# Stepwise Redesign of an Antibody Fv against a Phage-Type Head Decoration Protein

The target is the head decoration protein from Acinetobacter, shown here as a sequence that may be one domain of it.

Target sequence: MVKSYVKKQVTSDWLAEELDGNHRPSRENVIIAVDQSLVDGQVVSYNSNKEIQAYSGAVSEVAAGIYTGKSVTTDSSNTANGVIVARIAKVVAENLVFKDGLTAGQEAAALDDLAKINITLVRLAYLA

Starting antibody, heavy and light variable domains: VH: EVQLVESGGGLVQPGGSLRLSCAASEFTVSSYIMSWVRQAPGKGLEWVSVIYPHILTFYADSVKGRFTISRDSSKNTLYLQMNSLRAEDTAVYYCARTNRYGNSNYWGQGTLVTVSS VL: DIQMTQPPSPLFASVGDRVTITCRASQSVSIHVAWYQQKPGKAPKLLIYKSSNLQSGVPSRFSGSGSETEFTLTISSLQPDDFATYYCQQSYDFSTTFGQGTKVEIK

Computed backbone of the complex, before any changes:
């Protein structure tokens, strides 16, 4: 993926549509695991403690959503609070952020997981 | 042990259609990334298509719009529907179970498709 | 598409030789190169993934190295079972591509 996506500044660059509602029904409040560095648009998964980590593409890893908000870094001792888009949304796949070093196949596996929870892909103006 | 058995190859005229099947054993096809890879006689390997566990599919540009990858969970079988066949589609077609790194670590024996006038 | 270029076939070698097969990518693919062995009439067999990781069940005489655009498969001491065609594969891109193959032949 092009590294320019790592420097995305705002959620509206990747979040095309989400459920309407005062409480933001597509979003979920989460705990971000230790030793994480997440940016707006980062694809994430839950670890075994049900805390959010950057999606790493490991064999049984299931993508759980997309981090929204200001860049956050956690150290080895402390978690942080955060928000993810966890359901029923339309996203611009090319503007999502993945951990460095993933193959296109690992990224697609994550997007396939997101589709199962109704986070669907919208390409730029013309869909192929 | 994991086994993949392709079938459905044969001789077909240009413009014709053929459906390849890949029966899997010892694992559930719908839970894994599955691919078709082909090899023209005397030539190298060429990726054709991939299907992901939920909904995503991708195709090589050379077959996009003509080939469709699918599966039937009740039969534990992967399919490749090939339409508008051309001479350059002549190849042995392998089905494979593909890991998340994009590498195929289980392969069938292959089935030959010959497209000839 | 990312082109993977292997040296022309065949590569002649004797049992006991150290054999090195190279593969060049037309652009960076990080470490996402795999190596396959294929014998006539058989399906390919995965040997090496992620440039240097040995697939389970593959003899330790096989090794891989490289990153970005230059990759190498090495057979430290060629055995009779190793006369085959070897393919590299990049899987960094969806349009995964293979090299054209390097056939290792006797002498």
């Amino acid at each position: 993926m092009v590294k320019s996506y790592v420097k995305k500044q705002v959620t509206s660059d990747w979040l095309a549509e989400e459920l309407d509602g005062n409480h933001r029904p597509s979003r979920e409040n989460v705990i971000i695991a230790v030793d994480q560095s997440l940016v707006d648009g980062q694809v994430v998964s839950y670890n075994s403690n049900k805390e959010i980590q950057a999606y790493s593409g490991a064999v049984s890893e299931v993508a759980a959503g997309i981090y929204t908000g200001k860049s956050v870094t956690t150290d080895s001792s402390n978690t942080a609070n955060g928000v993810i888009v966890a359901r029923i949304a339309k996203v611009v796949a090319e503007n999502l952020v993945f951990k460095d070093g993933l193959t296109a196949g690992q990224e697609a596996a994550a997007l396939d997981d997101l589709a199962k929870i109704n986070i669907t892909l919208v390409r730029l103006a013309y869909l192929a | 042990e994991v086994q993949l058995v392709e079938s459905g190859g044969g001789l077909v005229q240009p413009g014709g259609s053929l459906r390849l099947s890949c029966a899997a054993s010892e694992f559930t096809v719908s839970s894994y990334i599955m691919s078709w890879v082909r090899q023209a006689p005397g030539k190298g390997l060429e990726w054709v298509s991939v299907i992901y566990p939920h909904i995503l599919t991708f195709y090589a540009d050379s077959v996009k719009g003509r080939f469709t990858i699918s599966r039937d969970s009740s039969k534990n079988t992967l399919y490749l529907q090939m339409n508008s066949l051309r001479a350059e589609d002549t190849a042995v077609y392998y089905c494979a179970r593909t890991n998340r790194y994009g590498n195929s670590n289980y392969w069938g024996q292959g089935t030959l498709v010959t497209v000839s006038s | 598409d990312i082109q993977m270029t292997q040296p022309p076939s065949p590569l002649f070698a004797s049992v006991g030789d150290r054999v090195t097969i190279t593969c060049r990518a037309s652009q960076s693919v990080s470490i996402h190169v795999a190596w396959y062995q294929q014998k006539p009439g058989k399906a390919p067999k995965l040997l090496i993934y992620k440039s240097s990781n040995l697939q389970s069940g593959v003899p330790s005489r096989f090794s891989g190295s490289g990153s970005e655009t230059e990759f190498t498969l090495t057979i430290s001491s060629l055995q009779p079972d190793d006369f085959a065609t070897y393919y590299c594969q990049q899987s960094y891109d969806f349009s995964t591509t293979f090299g054209q193959g390097t056939k290792v032949e006797i002498k």

Residues are numbered sequentially along each chain shown. Every structure and every binding outcome below is a model's prediction, not a measurement, and experiments could disagree.

Step 1. The starting design serves as the first reference, and the substitution is heavy-chain R to K at position 100, in CDR-H3. The K100 variant should, by prediction, bind the target more tightly than the reference. In the reference, the R100 side chain hydrogen-bonds to target Y55 and to the backbone of target A58 and E61, while the residue also packs against V59 and A109 and shares a backbone-to-backbone hydrogen bond with Q106. K100 keeps all of these contacts. Both side chains are positively charged, which fits the shared pattern, but the contacts do not explain the gain. K100 is carried forward in the new reference.

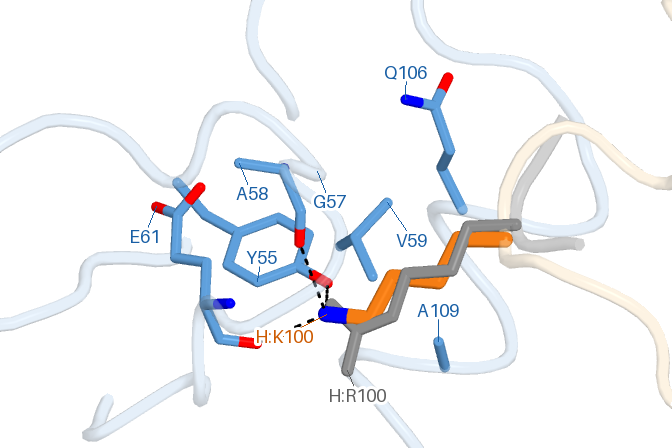
Heavy-chain R to K at position 100, with the old side chain in gray, the new one in orange and target residues, including Y55, A58, V59 and E61, in blue. Throughout, dashed lines are the polar contacts of just the one model drawn; the text goes by what most predictions agree on, which may be fewer bonds.

Step 2. Two substitutions are made together: heavy-chain L to F at position 56, in CDR-H2, and heavy-chain K to L at position 100. The pair seems to hurt predicted binding badly. F56 still packs on target L111 and D112 and keeps its backbone hydrogen bond to D112, but it exchanges A108 for L127. L100 loses every hydrogen bond that K100 makes and only packs on G57 and V59. Nearby, heavy-chain Y101 loses its packing on Q106. A likely reason is that the nonpolar L100 side chain cannot replace lysine's polar contacts, though the pair alone cannot show how much F56 contributes. The reference stays as it was.

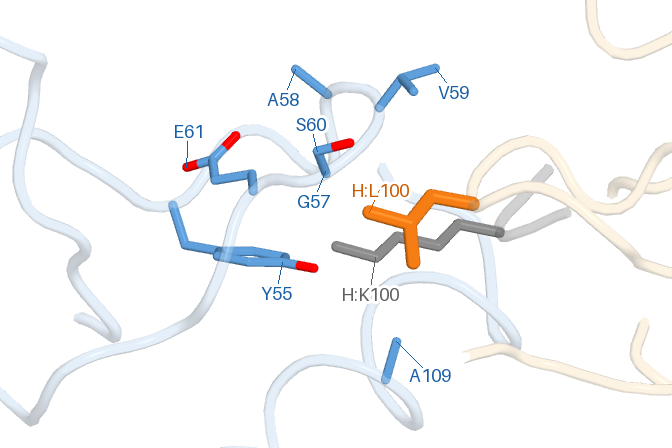
Heavy-chain K to L at position 100, shown near target Y55, A58, V59 and E61.

Step 3. Next come heavy-chain H to W at position 54 and I to M at position 55, neighbors in CDR-H2. Here the double substitution sharply lowers predicted binding. In the reference, both residues make backbone hydrogen bonds to target D112; H54 also packs on D112 and K116, and I55 on A115. The model gives no trustworthy placement for the variant, so its new contacts cannot be read. Tryptophan's greater bulk may be hard to accommodate here, but the two changes are not separated. The reference is unchanged.

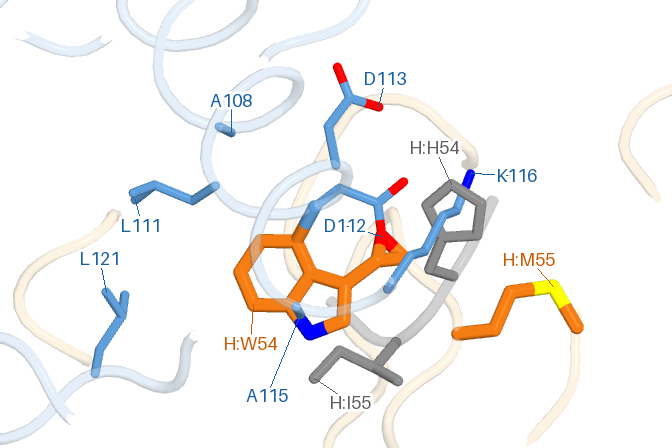
Heavy-chain H to W at position 54 and I to M at position 55, near target D112, A115 and K116.

Step 4. This step pairs heavy-chain Y to K at position 52, in CDR-H2, with light-chain F to E at position 94, in CDR-L3. For this variant, the predicted strength of binding shrinks greatly. The Y52 side chain hydrogen-bonds to the backbone of target G105 and packs on A108, A109 and D112; light-chain F94 packs on A104 and G105. The variant's own interface is not reliably modeled. Both substitutions replace an aromatic ring with a charged chain beside small target residues, which may weaken packing, but neither can be blamed alone. The reference is kept.

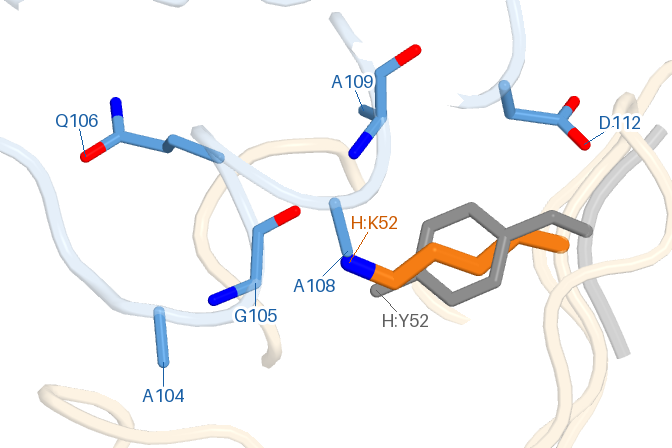
Heavy-chain Y to K at position 52, laid onto the reference's pose near target G105, A108, A109 and D112.

Step 5. Heavy-chain Y to R at position 52 is now combined with heavy-chain Y to P at position 101, in CDR-H3. When the pair is modeled, the complex with the target is strongly destabilized. Y52 brings the contacts described in step 4, and Y101 packs on target Q106. No dependable arrangement emerges for R52 or P101. Both substitutions remove an aromatic ring, a plausible cause of lost packing, though the result does not divide the cost between them. The reference does not move.

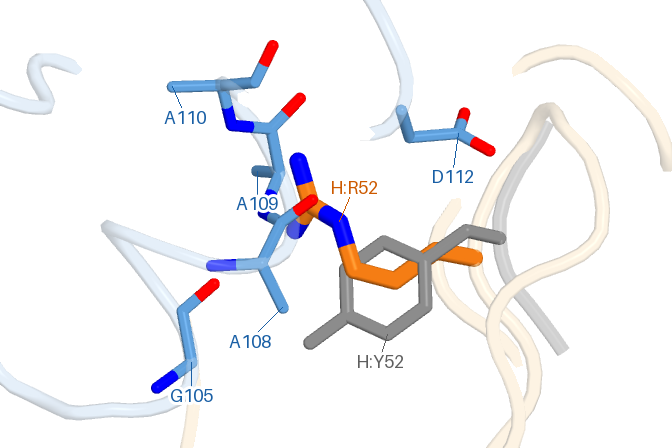
Heavy-chain Y to R at position 52, laid onto the reference's pose near target G105, A108, A109 and D112.

Step 6. A single substitution follows, heavy-chain Y to F at position 52. In this variant, predicted recognition of the target is about equal to that of the reference. F52 loses the side-chain hydrogen bond to the backbone of G105 but keeps the packing on A108, A109 and D112. Elsewhere, heavy-chain K100 gains a backbone hydrogen bond to target T103 and packing on Q106. The inference is that the aromatic ring matters more here than the tyrosine hydroxyl. With no clear gain, F52 is not carried forward.

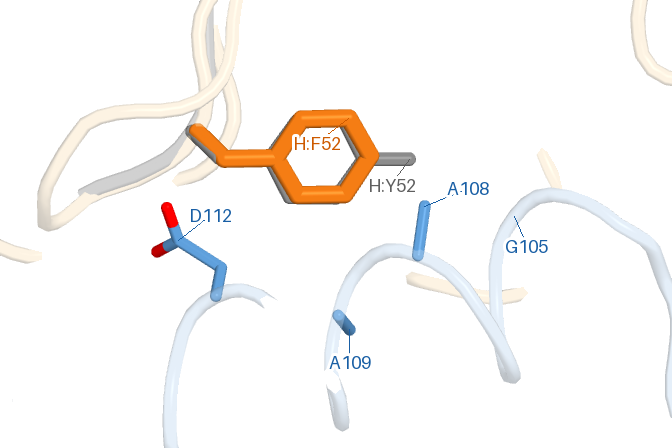
Heavy-chain Y to F at position 52, near target G105, A108, A109 and D112.

Step 7. Heavy-chain Y to F at position 52 returns, this time with heavy-chain H to G at position 54. The double variant should bind the target about as well as the reference, according to the model. F52 again keeps its packing without the hydrogen bond to G105. G54 gives up the histidine's packing on target D112 and K116 but retains the backbone hydrogen bond to D112, and K100 gains packing on Q106. This suggests that the backbone contact at position 54 can suffice without a side chain, at least alongside F52. The reference remains in place.

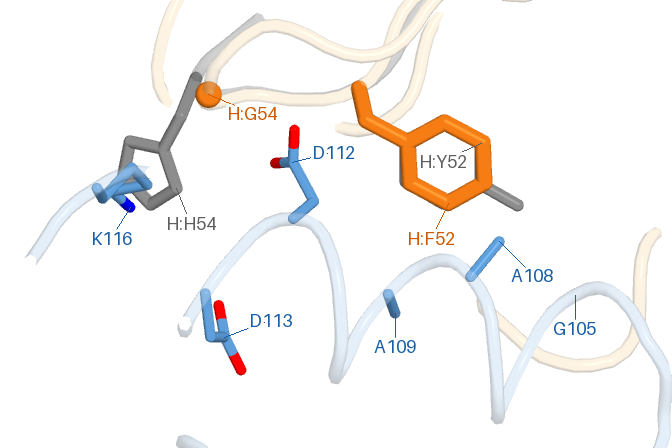
Heavy-chain Y to F at position 52 and H to G at position 54, near target G105, A108, D112 and K116.

Step 8. Heavy-chain Y to F at position 52 is tried once more, now with heavy-chain Y to E at position 101. The pair seems not to matter much for predicted binding. F52 behaves as before. At position 101, packing on target Q106 gives way to a hydrogen bond to the same residue, a reasonable exchange because glutamate and glutamine are both polar. K100 gains a backbone hydrogen bond to T103 and packing on Q106, but loses its packing on V59. The reference still stands.

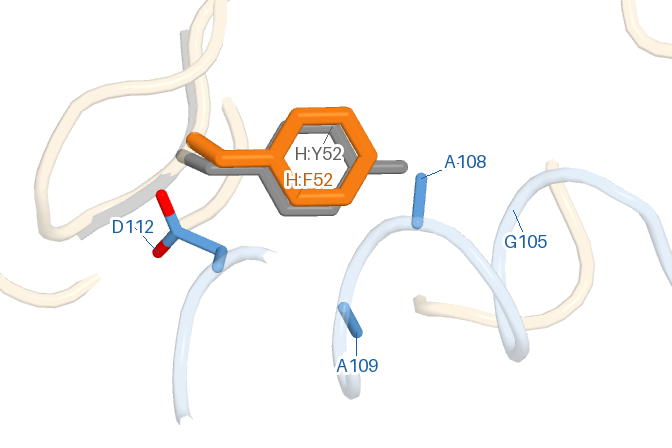
Heavy-chain Y to F at position 52, near target G105, A108, A109 and D112.

Step 9. Here position 52 is tested alone again, with heavy-chain Y to N. The substitution greatly lowers predicted binding. The reference tyrosine packs on target A108, A109 and D112 and hydrogen-bonds to the backbone of G105, whereas N52 has no reliable modeled placement. Asparagine is polar but small and lacks a ring, so it probably cannot replace the aromatic packing that phenylalanine preserves. N52 is set aside.

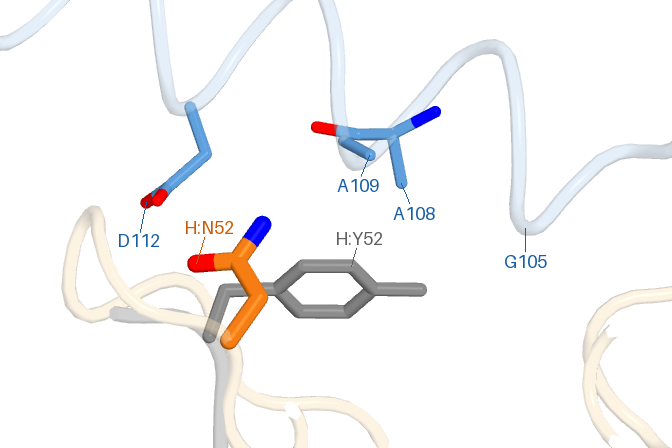
Heavy-chain Y to N at position 52, laid onto the reference's pose near target G105, A108, A109 and D112.

Step 10. Attention turns to the light chain, with F to K at position 94, in CDR-L3. For the K94 variant, the predicted strength of binding persists, about level with the reference. F94 packs on target A104 and G105; K94 keeps only a slight contact with A104. The packing of this ring therefore appears dispensable, and a positive charge is tolerated in its place. The reference keeps F94.

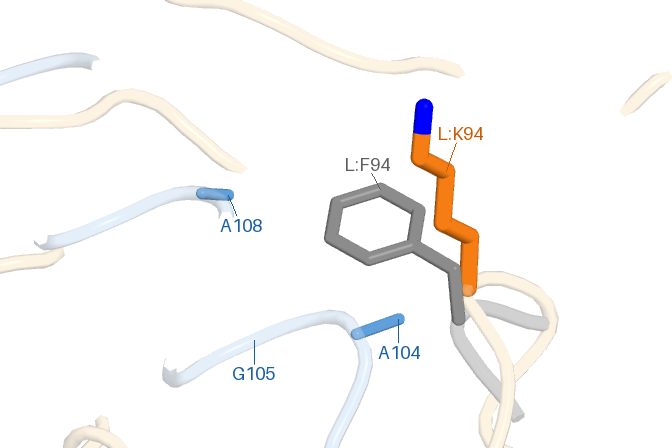
Light-chain F to K at position 94, near target A104, G105 and A108.

Step 11. The substitution is heavy-chain H to K at position 54, made alone. When it is modeled, the complex is strongly destabilized. H54 makes a backbone hydrogen bond to target D112 and packs on D112 and K116; K54 has no dependable pose. Repulsion between the new lysine and the like-charged K116 may contribute, although nearby D112 carries the opposite charge, so the explanation is tentative. H54 stays in the reference.

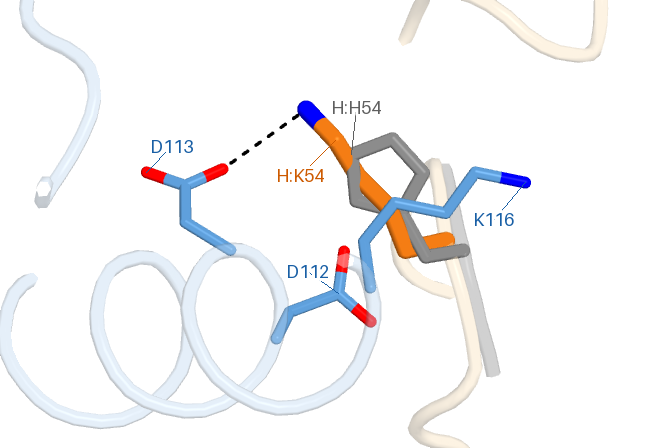
Heavy-chain H to K at position 54, near target D112, D113 and K116.

Step 12. Heavy-chain K to L at position 100 now appears by itself. Predicted recognition of the target is far poorer than in the reference. The lysine's hydrogen bonds to Y55 and to the backbone of A58 and E61 disappear, as does the backbone pairing with Q106, leaving L100 packed only on target A58. Losing a charged, hydrogen-bonding side chain is the likely reason. This single change is enough for a large predicted loss, while the effect of F56 in step 2 remains unresolved. The reference retains K100.

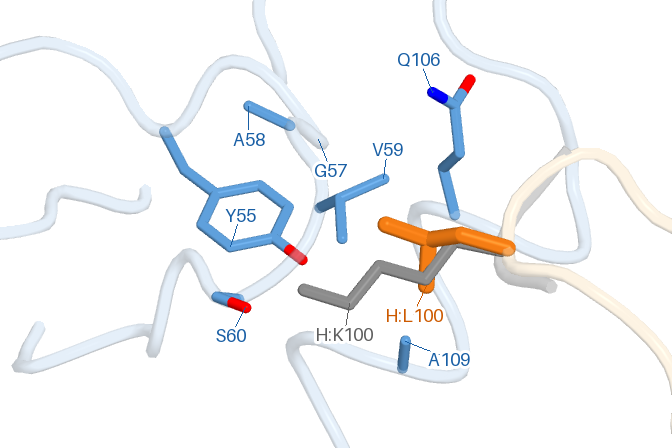
Heavy-chain K to L at position 100, near target Y55, A58, V59 and Q106.

Step 13. Heavy-chain H to N at position 54 is joined by light-chain S to R at position 91, in CDR-L3. This variant should bind the target far less tightly than the reference, by prediction. H54 has the D112 and K116 contacts already described, while S91 makes only a slight contact with target T103. Neither new residue is placed reliably. Arginine is much larger than serine and may crowd its surroundings, but the pair does not reveal which change does the harm. The reference is retained.

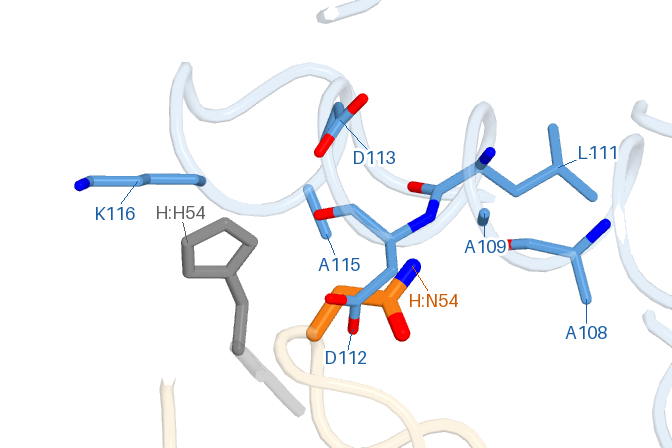
Heavy-chain H to N at position 54, laid onto the reference's pose near target D112, A115 and K116.

Step 14. Two light-chain substitutions in CDR-L3 come together: Y to K at position 92 and F to I at position 94. The pair seems to help predicted binding. K92 keeps the backbone-to-backbone hydrogen bond that Y92 makes with target A104. I94 still packs on A104 but no longer on G105. Since no contact is gained at either position, the contacts do not explain the improvement, and the credit cannot be divided. Both K92 and I94 enter the new reference, alongside K100.

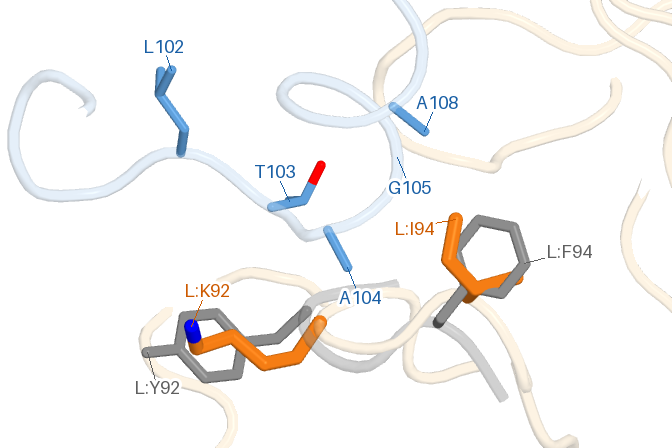
Light-chain Y to K at position 92 and F to I at position 94, near target T103, A104 and G105.

Step 15. On this updated reference, heavy-chain Y to D at position 52 is combined with heavy-chain L to H at position 56. Here the double substitution lowers predicted binding by a wide margin. Y52 supplies its usual aromatic contacts, and L56 packs on target A108, L111 and D112 while making a backbone hydrogen bond to D112. The variant has no trustworthy pose. D52 may place a negative charge near the like-charged D112, but the contribution of H56 is unknown. The updated reference holds.

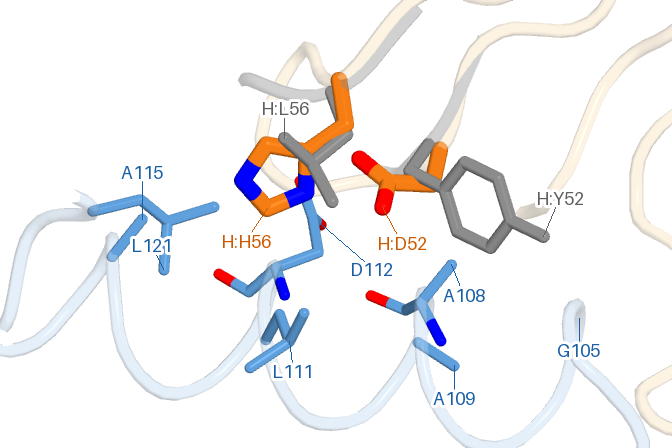
Heavy-chain Y to D at position 52 and L to H at position 56, laid onto the reference's pose near target G105, A108, L111 and D112.

Step 16. Heavy-chain Y to R at position 52 is paired with heavy-chain I to N at position 55. For this variant, the predicted strength of binding shrinks greatly. Y52 is replaced by a charged chain without a ring, and I55, which packs on target A115 and makes a backbone hydrogen bond to D112, by a polar residue. Neither replacement is confidently placed. Weaker nonpolar packing is a plausible cause, but the two effects remain entangled. The reference is again unchanged.

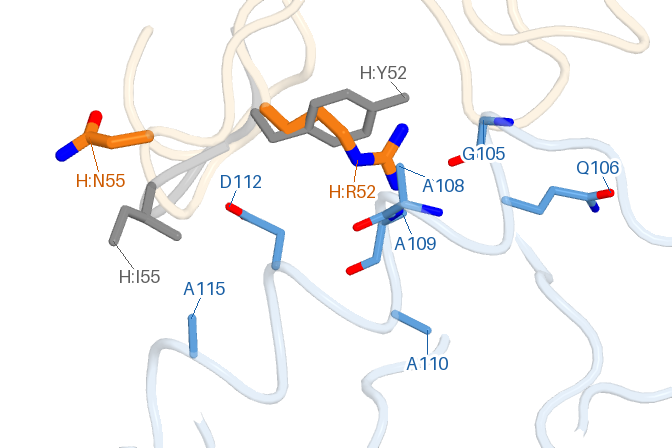
Heavy-chain Y to R at position 52 and I to N at position 55, laid onto the reference's pose near target G105, A108, D112 and A115.

The best design overall is therefore the reference from step 14. It differs from the starting antibody by heavy-chain K100 and light-chain K92 and I94, and is predicted to bind far better than that starting point.

Final antibody, heavy and light variable domains: VH: EVQLVESGGGLVQPGGSLRLSCAASEFTVSSYIMSWVRQAPGKGLEWVSVIYPHILTFYADSVKGRFTISRDSSKNTLYLQMNSLRAEDTAVYYCARTNKYGNSNYWGQGTLVTVSS VL: DIQMTQPPSPLFASVGDRVTITCRASQSVSIHVAWYQQKPGKAPKLLIYKSSNLQSGVPSRFSGSGSETEFTLTISSLQPDDFATYYCQQSKDISTTFGQGTKVEIK

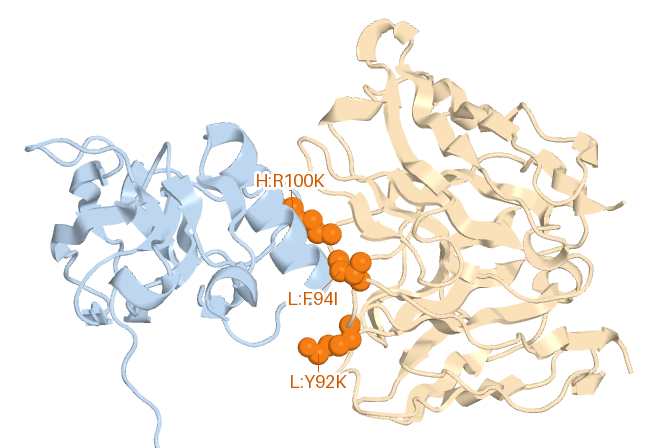
The whole final complex, with the target in pale blue, the antibody in pale orange and the side chains that differ from the start as orange spheres.

What this target wants, as far as the predictions go, is an aromatic residue at heavy-chain position 52 and a basic one at position 100. At 52, tyrosine and phenylalanine both keep the packing on target A108, A109 and D112. Asparagine alone is costly, and lysine, arginine and aspartate appear only in pairs that fare badly. At 100, the predictions favor lysine over arginine, and both reach Y55, A58 and E61 through hydrogen bonds; leucine is best avoided.

Around target D112, the predictions favor caution. Lysine at heavy-chain 54 is harmful by itself, whereas glycine is tolerated together with F52; tryptophan and asparagine remain uncertain because each was paired. I55 and L56 offer nonpolar packing and backbone hydrogen bonds, and keeping them is the safer choice, though no substitution there was tested alone. At heavy-chain 101, glutamate is tolerated beside F52, while proline occurs only in a losing pair.

The light chain offers more freedom at position 94, where phenylalanine and lysine are predicted to perform alike and isoleucine does well together with K92. Glutamate at 94 and arginine at 91 appear only in losing pairs, so their own effects are unknown. Heavy-chain F58 packs on A108, and light-chain H32 contacts G101 and T103; neither was varied, so the predictions give no reason to change them.